# Fitting a helical minibinder to a Providencia NAD(P)H-binding protein

The site on this target, an NAD(P)H-binding protein from Providencia, posed a problem of mixed chemistry. Built mostly from loops, it set aromatic and aliphatic side chains among glutamates and exposed backbone groups. A binder had to cover the greasy surfaces without stranding the polar groups, which are costly to strip of water. All effects on binding described here, and the structures behind them, were predicted by computation and not measured.

Target sequence: MKISIIGATGFVGKALVAEALLRHHQVTAISRHSNQLSQHAHLITAVGDITDIPWLTSRLKGQDVVISAFNGGWQNPNLYQDTVAGNQAILHAVQKSMVKRFIVIGGAGSLKIAPNVDLIDSPEFPAEIKPGAQAMREFKNQLQSIDSLDWTYASPAAMLEEGERTETFRLGGNQLLMNGHTPAKISVEDFAVAILDEVNNSQFIRQQFTAAY

Starting minibinder, 75 residues: DIIDIIILQILAFGGGNLDNELTFKLALRYLKRLAKRENSPELKELAKRFKKAKSAKERKEIVREAMEVYDKIMS

Predicted starting complex, target first:
């Protein structure tokens, strides 16, 4: 498949590029800043401003799948506004490109921790990081009213670190996965496996999913 | 409280960086709050060690220990 990955030089984005290339896909890696990705015969890199909608659209046309791992960074004082603006530009470019399969890497904040209770809505949720999580949940809610895209919203487990590629994990819907009395974990490598499995054999079209050990 | 441990785990492992000053301060706040709410001498000692720790690796290990202590309290 031909796969465009936005945010390709970030933590999750690098793992997605590596997994997609391992599966012999053609990858267009899109980022705002020049970073060195390992050269590969099936890897094309594009550095540019993702809010330049004509430019971004041109990088998405003819692709089979668009995966967005865009994130504005926790230390950004304009995190809410920049997350909203970035995701809107990405959505517009996807729509203009006519690509139907759109996978968004979200956060854990919109996962439920109890019936009808999202993690972000807990009174204990830190005010300092809430703006970014709120922007991402608002984007998920916007996607839910879009019938013209085959979108998927992929949320990591609460613990997401570099680790091993095992191909062995469980899938969940909109609830935070737990092991006993503590949240479950997944490596970023296996989270990328779960996302590329969804590319190969979609189970969560117009849904949220999560993955954890 | 389960919410405190979830947030602590996210701050330590879920995209945060414990070398980052904001992330470190938030994680310490949540570990102290967990220790107080559970009235746990072990968690209070872990919070003191976390405050003194100098590296993200040490800080992550202390959070892992806190998760184990919490799981025992709740079992």
């Amino acid at each position: 498949m031909k796969i465009s990955i936005i945010g390709a030089t970030g933590f999750v984005g690098k793992a997605l590029v590596a997994e997609a290339l391992l599966r012999h896909h053609q990858v267009t890696a899109i980022s705002r800043h020049s970073n060195q990705l390992s050269q590969h015969a099936h890897l094309i890199t594009a550095v540019g401003d993702i809010t330049d909608i004509p430019w971004l659209t041109s990088r998405l046309k003819g692709q089979d799948v668009v995966i967005s791992a865009f994130n504005g960074g926790w230390q950004n004082p304009n995190l809410y506004q920049d997350t909203v603006a970035g995701n809107q530009a990405i959505l517009h470019a996807v729509q203009k490109s006519m690509v139907k399969r759109f996978i968004v890497i979200g956060g854990a904040g919109s996962l439920k921790i109890a019936p009808n209770v999202d993690l972000i809505d807990s009174p204990e949720f830190p005010a300092e990081i809430k703006p970014g999580a709120q922007a991402m949940r608002e984007f998920k809610n916007q996607l839910q009213s879009i019938d013209s895209l085959d979108w998927t919203y992929a949320s990591p487990a609460a613990m997401l670190e570099e680790g091993e590629r095992t191909e062995t994990f469980r899938l969940g819907g909109n609830q935070l996965l737990m092991n006993g009395h503590t949240p479950a974990k997944i490596s970023v490598e296996d989270f990328a496996v779960a996302i590329l499995d969804e590319v190969n054999n979609s189970q969560f079209i117009r849904q949220q999913f999560t993955a954890a050990y | 409280d389960i919410i405190d441990i979830i947030i602590l785990q996210i701050l330590a492992f879920g995209g945060g960086n414990l070398d980052n000053e904001l992330t470190f301060k938030l994680a310490l706040r949540y570990l102290k709050r967990l220790a107080k709410r559970e009235n746990s001498p072990e968690l209070k000692e872990l919070a003191k060690r976390f405050k003194k720790a100098k590296s993200a690796k040490e800080r992550k290990e202390i959070v892992r220990e806190a998760m184990e202590v919490y799981d025992k309290i709740m079992s």

In the starting model, the binder's helix 1 lay across the site, helix 2 faced the target loop from Glu124 to Glu128, and helix 4 reached target Glu161 and His181. A script chose the mutations. Each mutant was built on the current lead, the best design up to that point, and compared with it.

## The Trp74 and His181 sides of the site

With I3V+G16F+D71E, computed binding went up. Binder Gly16, in the loop after helix 1, had only grazed target Trp74, whereas Phe16 lay against both Trp74 and Ile129. On helix 4, Glu71 kept the aspartate's hydrogen bonds to target His181 and added close packing there. Val3 gave up target Ile113 but held Ser122 and Glu124. Binder Leu22 and Thr23 also came against Trp74. Covering that indole was a plausible source of the gain, although no mutation was tested alone. All three were carried forward.

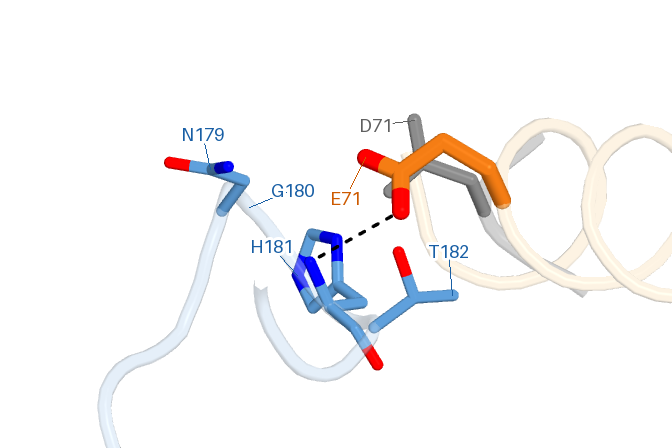
D71E beside target Gly180, His181 and Thr182, with the old side chain in gray, the new one in orange and target residues in blue. Throughout, dashed lines are the polar contacts of just the one model drawn; the text goes by what most predictions agree on, which may be fewer bonds.

I2V+N20H+L22F left computed binding about where it was. In the binder's loop, His20 preserved the asparagine's hydrogen bond to target Gln75 and leaned on Trp74. Phe22, on helix 2, extended the leucine's contact with Trp74 to target Glu128 and Ile129, while Val2 drew back from target Met178. The wider aromatic coverage brought no net benefit, and the current lead stayed.

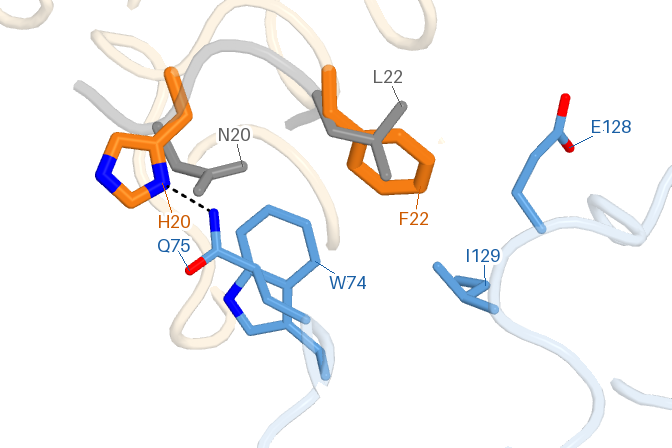
L22F and N20H with target Trp74, Gln75, Glu128 and Ile129.

I2V alone was predicted neither to stabilize nor to destabilize the complex. Ile2, at the start of helix 1, had rested on target Met178, and the shorter valine only skimmed Met178 and His181. That contact therefore seemed to contribute little, and the valine had probably not masked a gain in the previous mutant. Ile2 was retained.

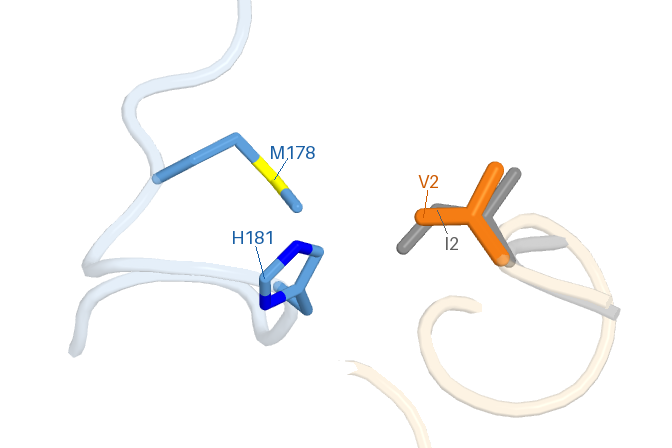
I2V near target Met178 and His181.

Computed binding went down sharply for L26H+Y70L+E71S. In the current lead, binder Leu26 lay against target Glu128, while Tyr70 and Glu71 held target His181 through packing and hydrogen bonds. The mutant could not be placed reliably on the target, so its contacts were unknown. Removing the ring and shortening the acid may have released His181, but the more polar histidine on helix 2 could also have contributed.

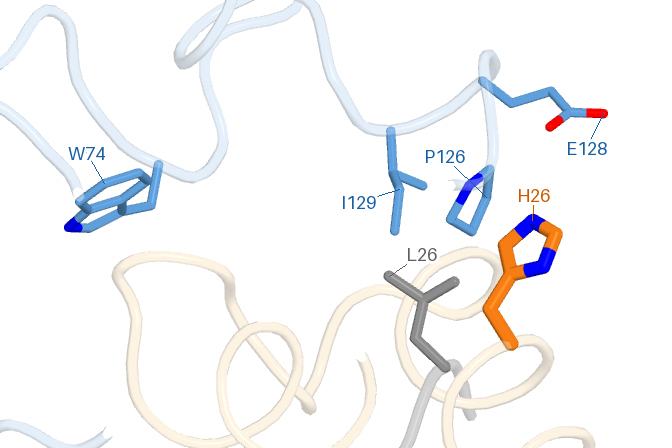
L26H with target Trp74, Pro126, Glu128 and Ile129.

I5E+G15M was predicted to destabilize the complex. Binder Ile5, on helix 1, had brushed target His181 and Thr182, and loop residue Gly15 had brushed target Leu160. Neither replacement found a lasting partner. The binder shifted, gaining some contacts along helix 1 but separating Ile2 from target Met178 and Val3 from target Glu124. These marginal positions may have influenced how the helix was seated.

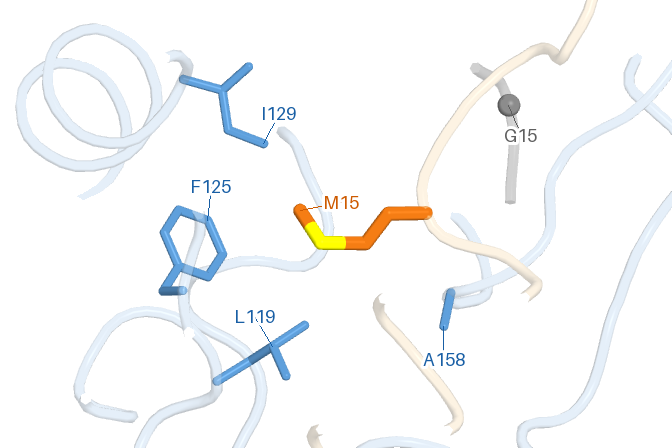
G15M, with the old binder laid onto the new pose, and target Leu119, Phe125, Ile129 and Ala158.

T23I was predicted to stabilize the complex. Both threonine and isoleucine at this helix 2 position touched target Trp74, but isoleucine offered a larger, wholly nonpolar surface, which probably suited the indole better than a side chain bearing a hydroxyl. Binder Leu22 moved from Trp74 to target Glu128, and binder Asn20 lost its hydrogen bond to target Gln75 without cancelling the gain. This mutant became the current lead.

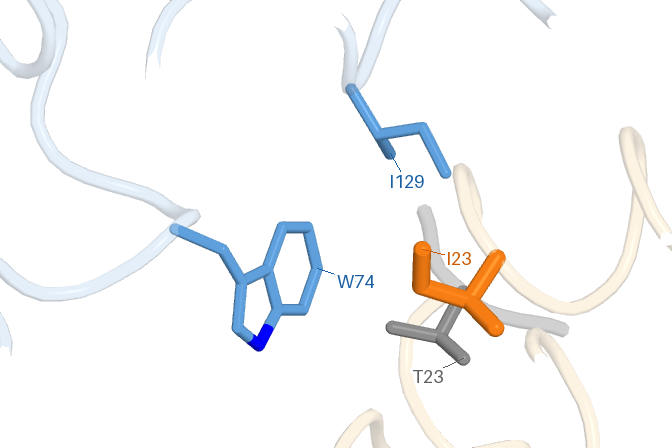
T23I beside target Trp74 and Ile129.

## Along the target's Glu124 loop

For V3R+I7V+R37K, computed binding went down. Binder Arg3 formed a salt bridge with target Glu124 and reached Ile113, in place of the valine's contact with Ser122. One turn along helix 1, Val7 kept target Phe125 and Pro126 but lost Leu119, which binder Ile10 picked up. Lys37, like the arginine, scarcely met Glu124. The new ion pair, possibly weakened by competing water, was not enough to make the combination favorable.

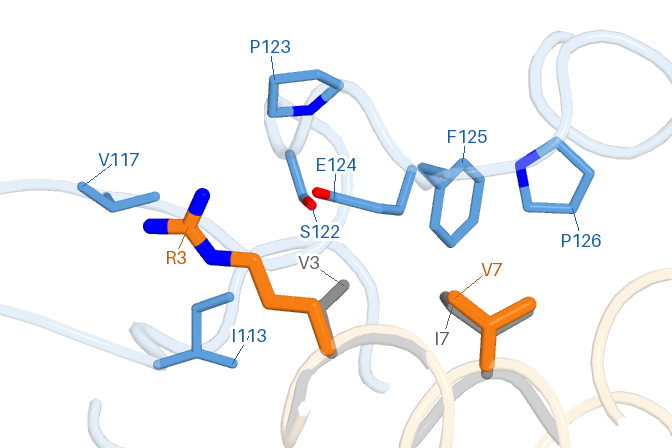
V3R and I7V with target Ile113, Ser122, Glu124, Phe125 and Pro126.

The mutant F16S+I23R+Y30F lowered computed binding. Binder Ser16 still touched target Trp74 but no longer Ile129, and both Arg23 and Asn20 lost contact with the indole. On helix 2, Phe30 stayed against target Glu124 and Pro126 but lacked the hydroxyl that had bonded to the Glu124 backbone. Either the thinner hydrophobic cover or the missing hydrogen bond could have explained the decline.

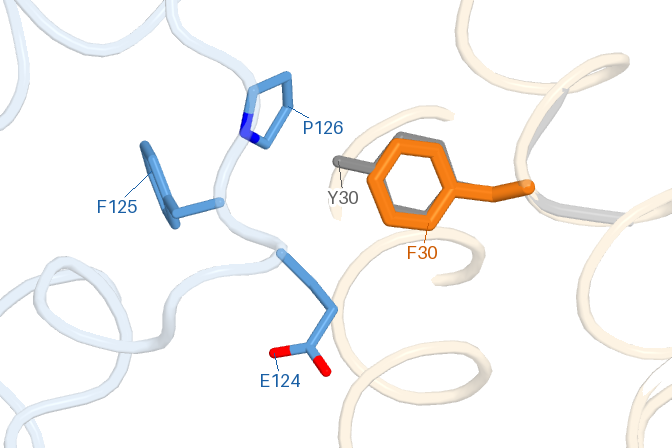
Y30F against target Glu124, Phe125 and Pro126.

R37K+K72R made no appreciable difference to computed binding and was not kept. Both swaps preserved a positive charge at the binder's periphery: residue 37 remained at the fringe of target Glu124, and residue 72, on helix 4, had no stable partner in either form. Helix 4 gained contacts with target His181 and Thr182 to no evident effect. The result suggested that the earlier loss with V3R+I7V+R37K had come from helix 1.

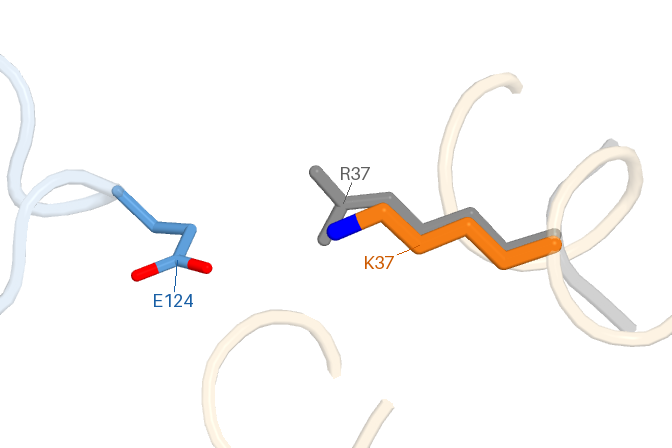
R37K near target Glu124.

Computed binding held level with D1G+I2V+L26I. Gly1 removed a binder carboxylate that had sat near the like charge of target Glu124, Val2 again loosened the contact with target Met178, and Ile26 covered target Pro126 and Glu128 as leucine had. Any relief of repulsion was apparently small or offset, and the current lead stood.

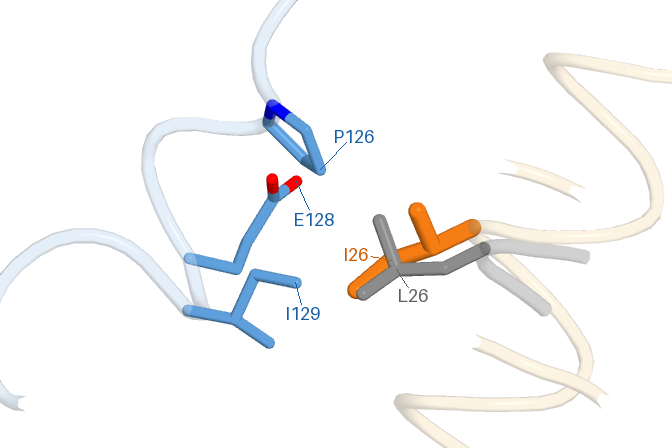
L26I with target Pro126, Glu128 and Ile129.

## The target's Met159 strand and His181 loop

F13I+R29K was predicted to destabilize the complex severely. Binder Phe13, late in helix 1, had lain over target Met159 and Glu161 while its backbone hydrogen-bonded to that of Leu160. Ile13 kept the side-chain contacts but lost the bond, perhaps because branching close to the main chain disturbed the fit. On helix 2, Lys29 failed to maintain the arginine's salt bridge with target Glu128. This mutant alone could not separate the two losses.

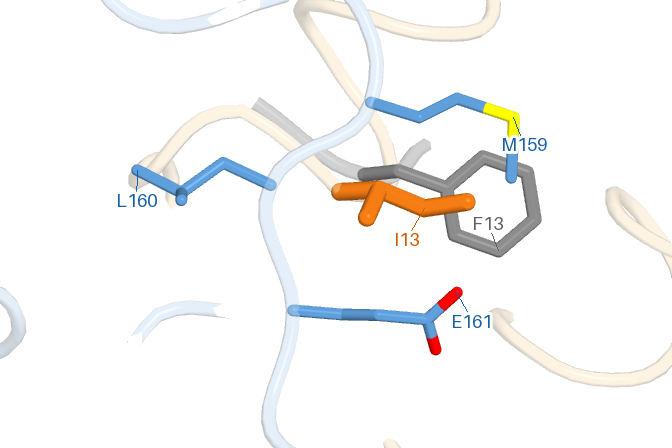
F13I beside target Met159, Leu160 and Glu161.

With L22K+M74I, computed binding went down. The mutated binder residues kept their partners, Lys22 against target Glu128 and Ile74 against target His181, so their own contacts explained little. Elsewhere, binder Tyr70 came away from His181, Glu71 lost its bond to that residue's backbone, and Gln9 left target Met159. A loosened helix 4 was one reasonable reading.

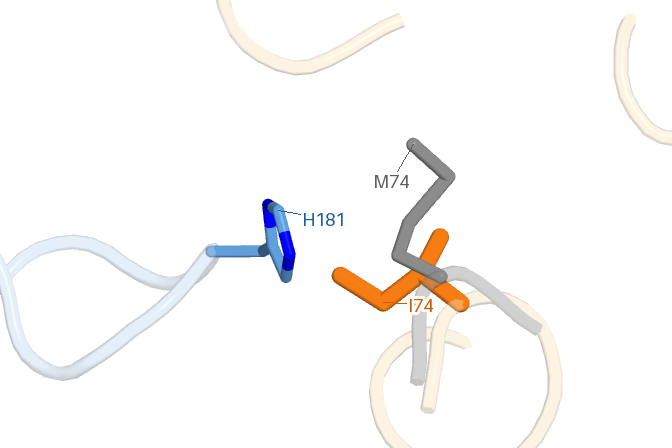
M74I next to target His181.

The predicted stability of the complex was essentially unchanged by Q9E+I10F. In the middle of helix 1, Glu9 still contacted target Met159 and Pro183 but could not donate the glutamine's hydrogen bond to the Pro183 backbone. Phe10 traded target Ala158 for Ala108, Leu119, Phe125 and Ile129. The salt bridge from binder Arg29 to target Glu128 also disappeared. Extra hydrophobic burial may have balanced the polar losses, and neither mutation was adopted.

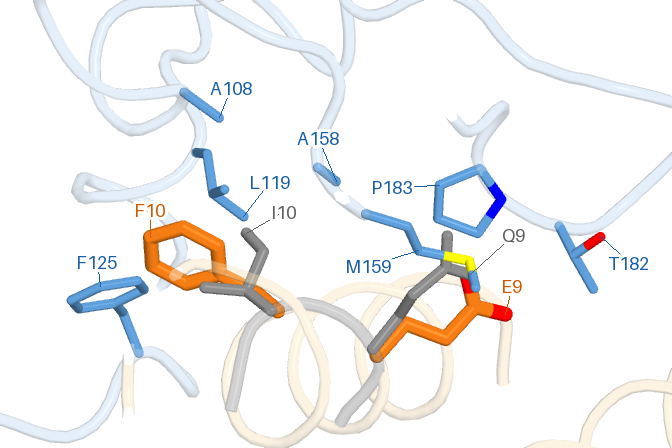
Q9E and I10F among target Ala108, Leu119, Phe125, Ala158, Met159 and Pro183.

F13Y+R29D gave about the same computed binding as the current lead, which stayed in place. Binder Tyr13 reproduced the phenylalanine's contacts, including the backbone bond to target Leu160. Asp29 gave up the salt bridge with target Glu128, and binder Arg64 lost its bridge to target Glu161. Since these ion pairs appeared dispensable, the isoleucine became the likelier cause of the large loss with F13I+R29K.

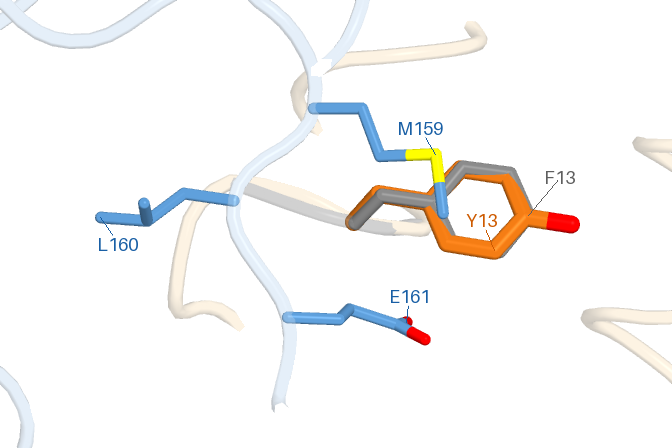
F13Y beside target Met159, Leu160 and Glu161.

## The binder's helix 1 and the loop beyond it

N20P sent computed binding down. Binder Asn20 had rested against target Trp74, whereas proline made only glancing contact with Gln75. Binder Leu18 and Asp19 found target Ile129 and Gln75 respectively, but Ile23 lost Trp74. Proline restricts the backbone, and it probably reshaped the loop at the expense of the cover over the indole.

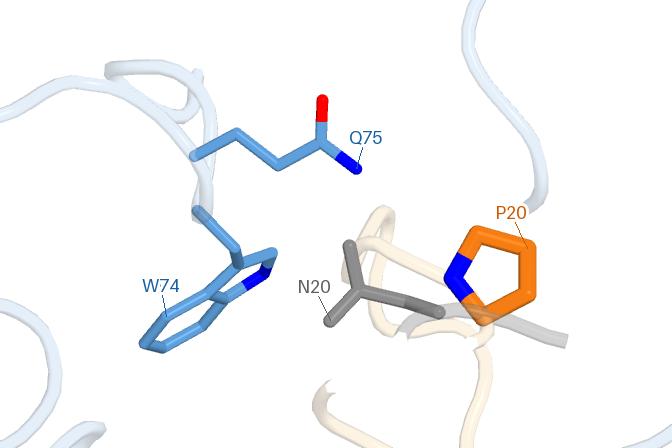
N20P near target Trp74 and Gln75.

The pair D4H+I7A was predicted to destabilize the complex. Binder His4 replaced an acid and made closer contact with target Glu124. Ala7, however, reached only target Pro126, where isoleucine had spanned Leu119, Phe125 and Pro126. Both mutants that shortened residue 7 had lost ground, suggesting a need for hydrophobic bulk there, although each carried other mutations.

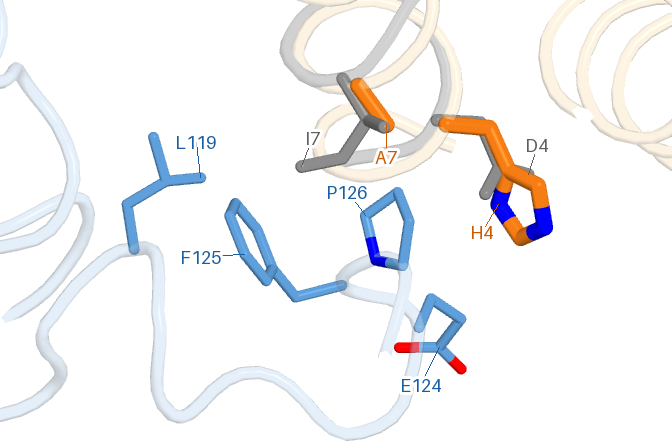
I7A and D4H with target Leu119, Glu124, Phe125 and Pro126.

Computed binding went up sharply for D1G+Q9V. Binder Val9 surrendered the glutamine's hydrogen bond to the backbone of target Pro183 and nestled among Ala158, Met159 and Pro183. Gly1 removed the negative side chain near target Glu124. Binder Ile6 gained target Met178 and Met67 gained target Thr182, while Ile7 lost target Phe125. D1G had earlier been part of a neutral mutant, which pointed toward the valine without isolating it. A compact nonpolar residue could plausibly fill this patch without the cost of dehydrating glutamine or glutamate. Both mutations entered the current lead.

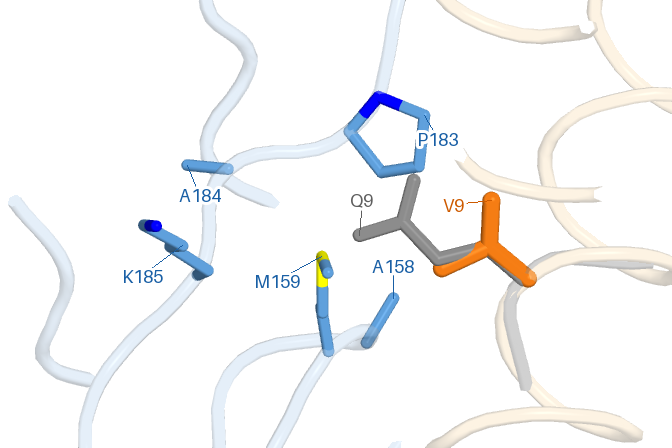
Q9V among target Ala158, Met159, Pro183 and Ala184.

F13I+G14Y+R37H was predicted to destabilize the complex greatly. Binder Ile13 left target Met159 and Glu161 for Ala108 and Ala158, and its backbone bond moved from Leu160 to Ala158. Tyr14 reached target Trp74 and Ile129, where glycine had only skirted Ala158. His37 lost the salt bridge that Arg37 made with target Glu124 in the current lead. The whole binder shifted, pulling Ile6 off target Leu176 and Met178. The new aromatic contacts apparently could not compensate for a displaced helix.

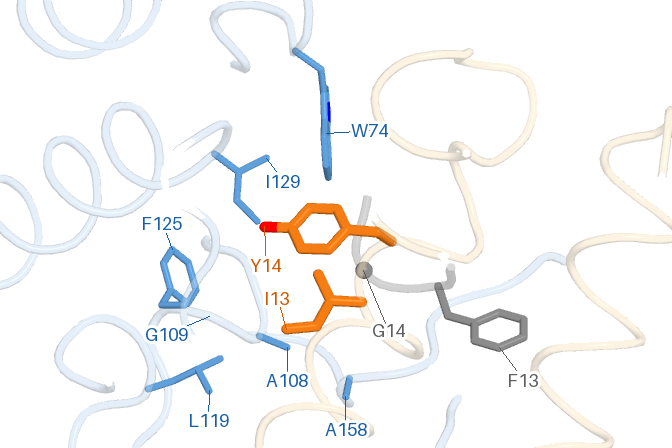
F13I and G14Y, with the old binder laid onto the new pose, and target Trp74, Ala108, Ile129 and Ala158.

## The whole interface

The best design was the D1G+Q9V mutant, which carried D1G+I3V+Q9V+G16F+T23I+D71E relative to the start. Its computed binding was far above that of the starting design, and its interface was predicted with confidence.

Final sequence: GIVDIIILVILAFGGFNLDNELIFKLALRYLKRLAKRENSPELKELAKRFKKAKSAKERKEIVREAMEVYEKIMS

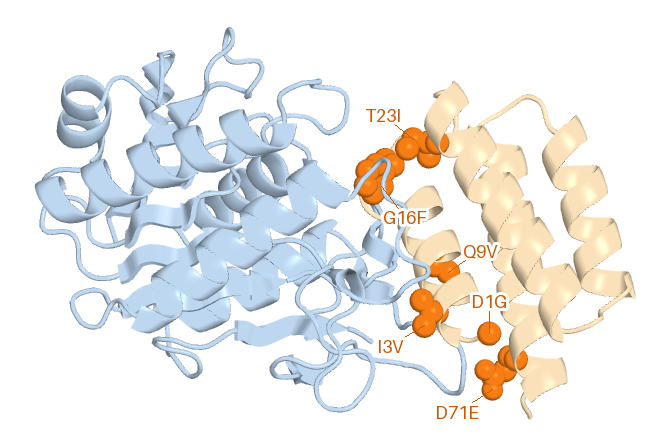
The final complex, with the target in pale blue, the binder in pale orange and side chains that differ from the start as orange spheres.

The predictions favored a nonpolar face on binder helix 1: Ile6 against target Leu119, Leu176, Met178 and Pro183, a bulky aliphatic residue at position 7 over Pro126, and a compact valine at position 9 beside Ala158 and Met159. Binder position 13 fared best as phenylalanine or tyrosine, with its backbone bonded to target Leu160. Around target Trp74, they favored hydrophobic cover from binder Phe16 and Ile23, the latter being the only gain traced to a single mutation. The best design also kept binder Tyr30 bonded to the backbone of target Glu124, and binder Tyr70, Glu71 and Met74 gathered around target His181.

The changes to avoid, mostly inferred from combined mutations, were isoleucine at binder position 13, smaller residues at 7, polar residues at 16 and 23, proline at 20, and trimming the side chains at 70 and 71. Salt bridges to the target's glutamates appeared to count for less in these predictions than well-fitted hydrophobic contacts and an undisturbed backbone pairing with its strand.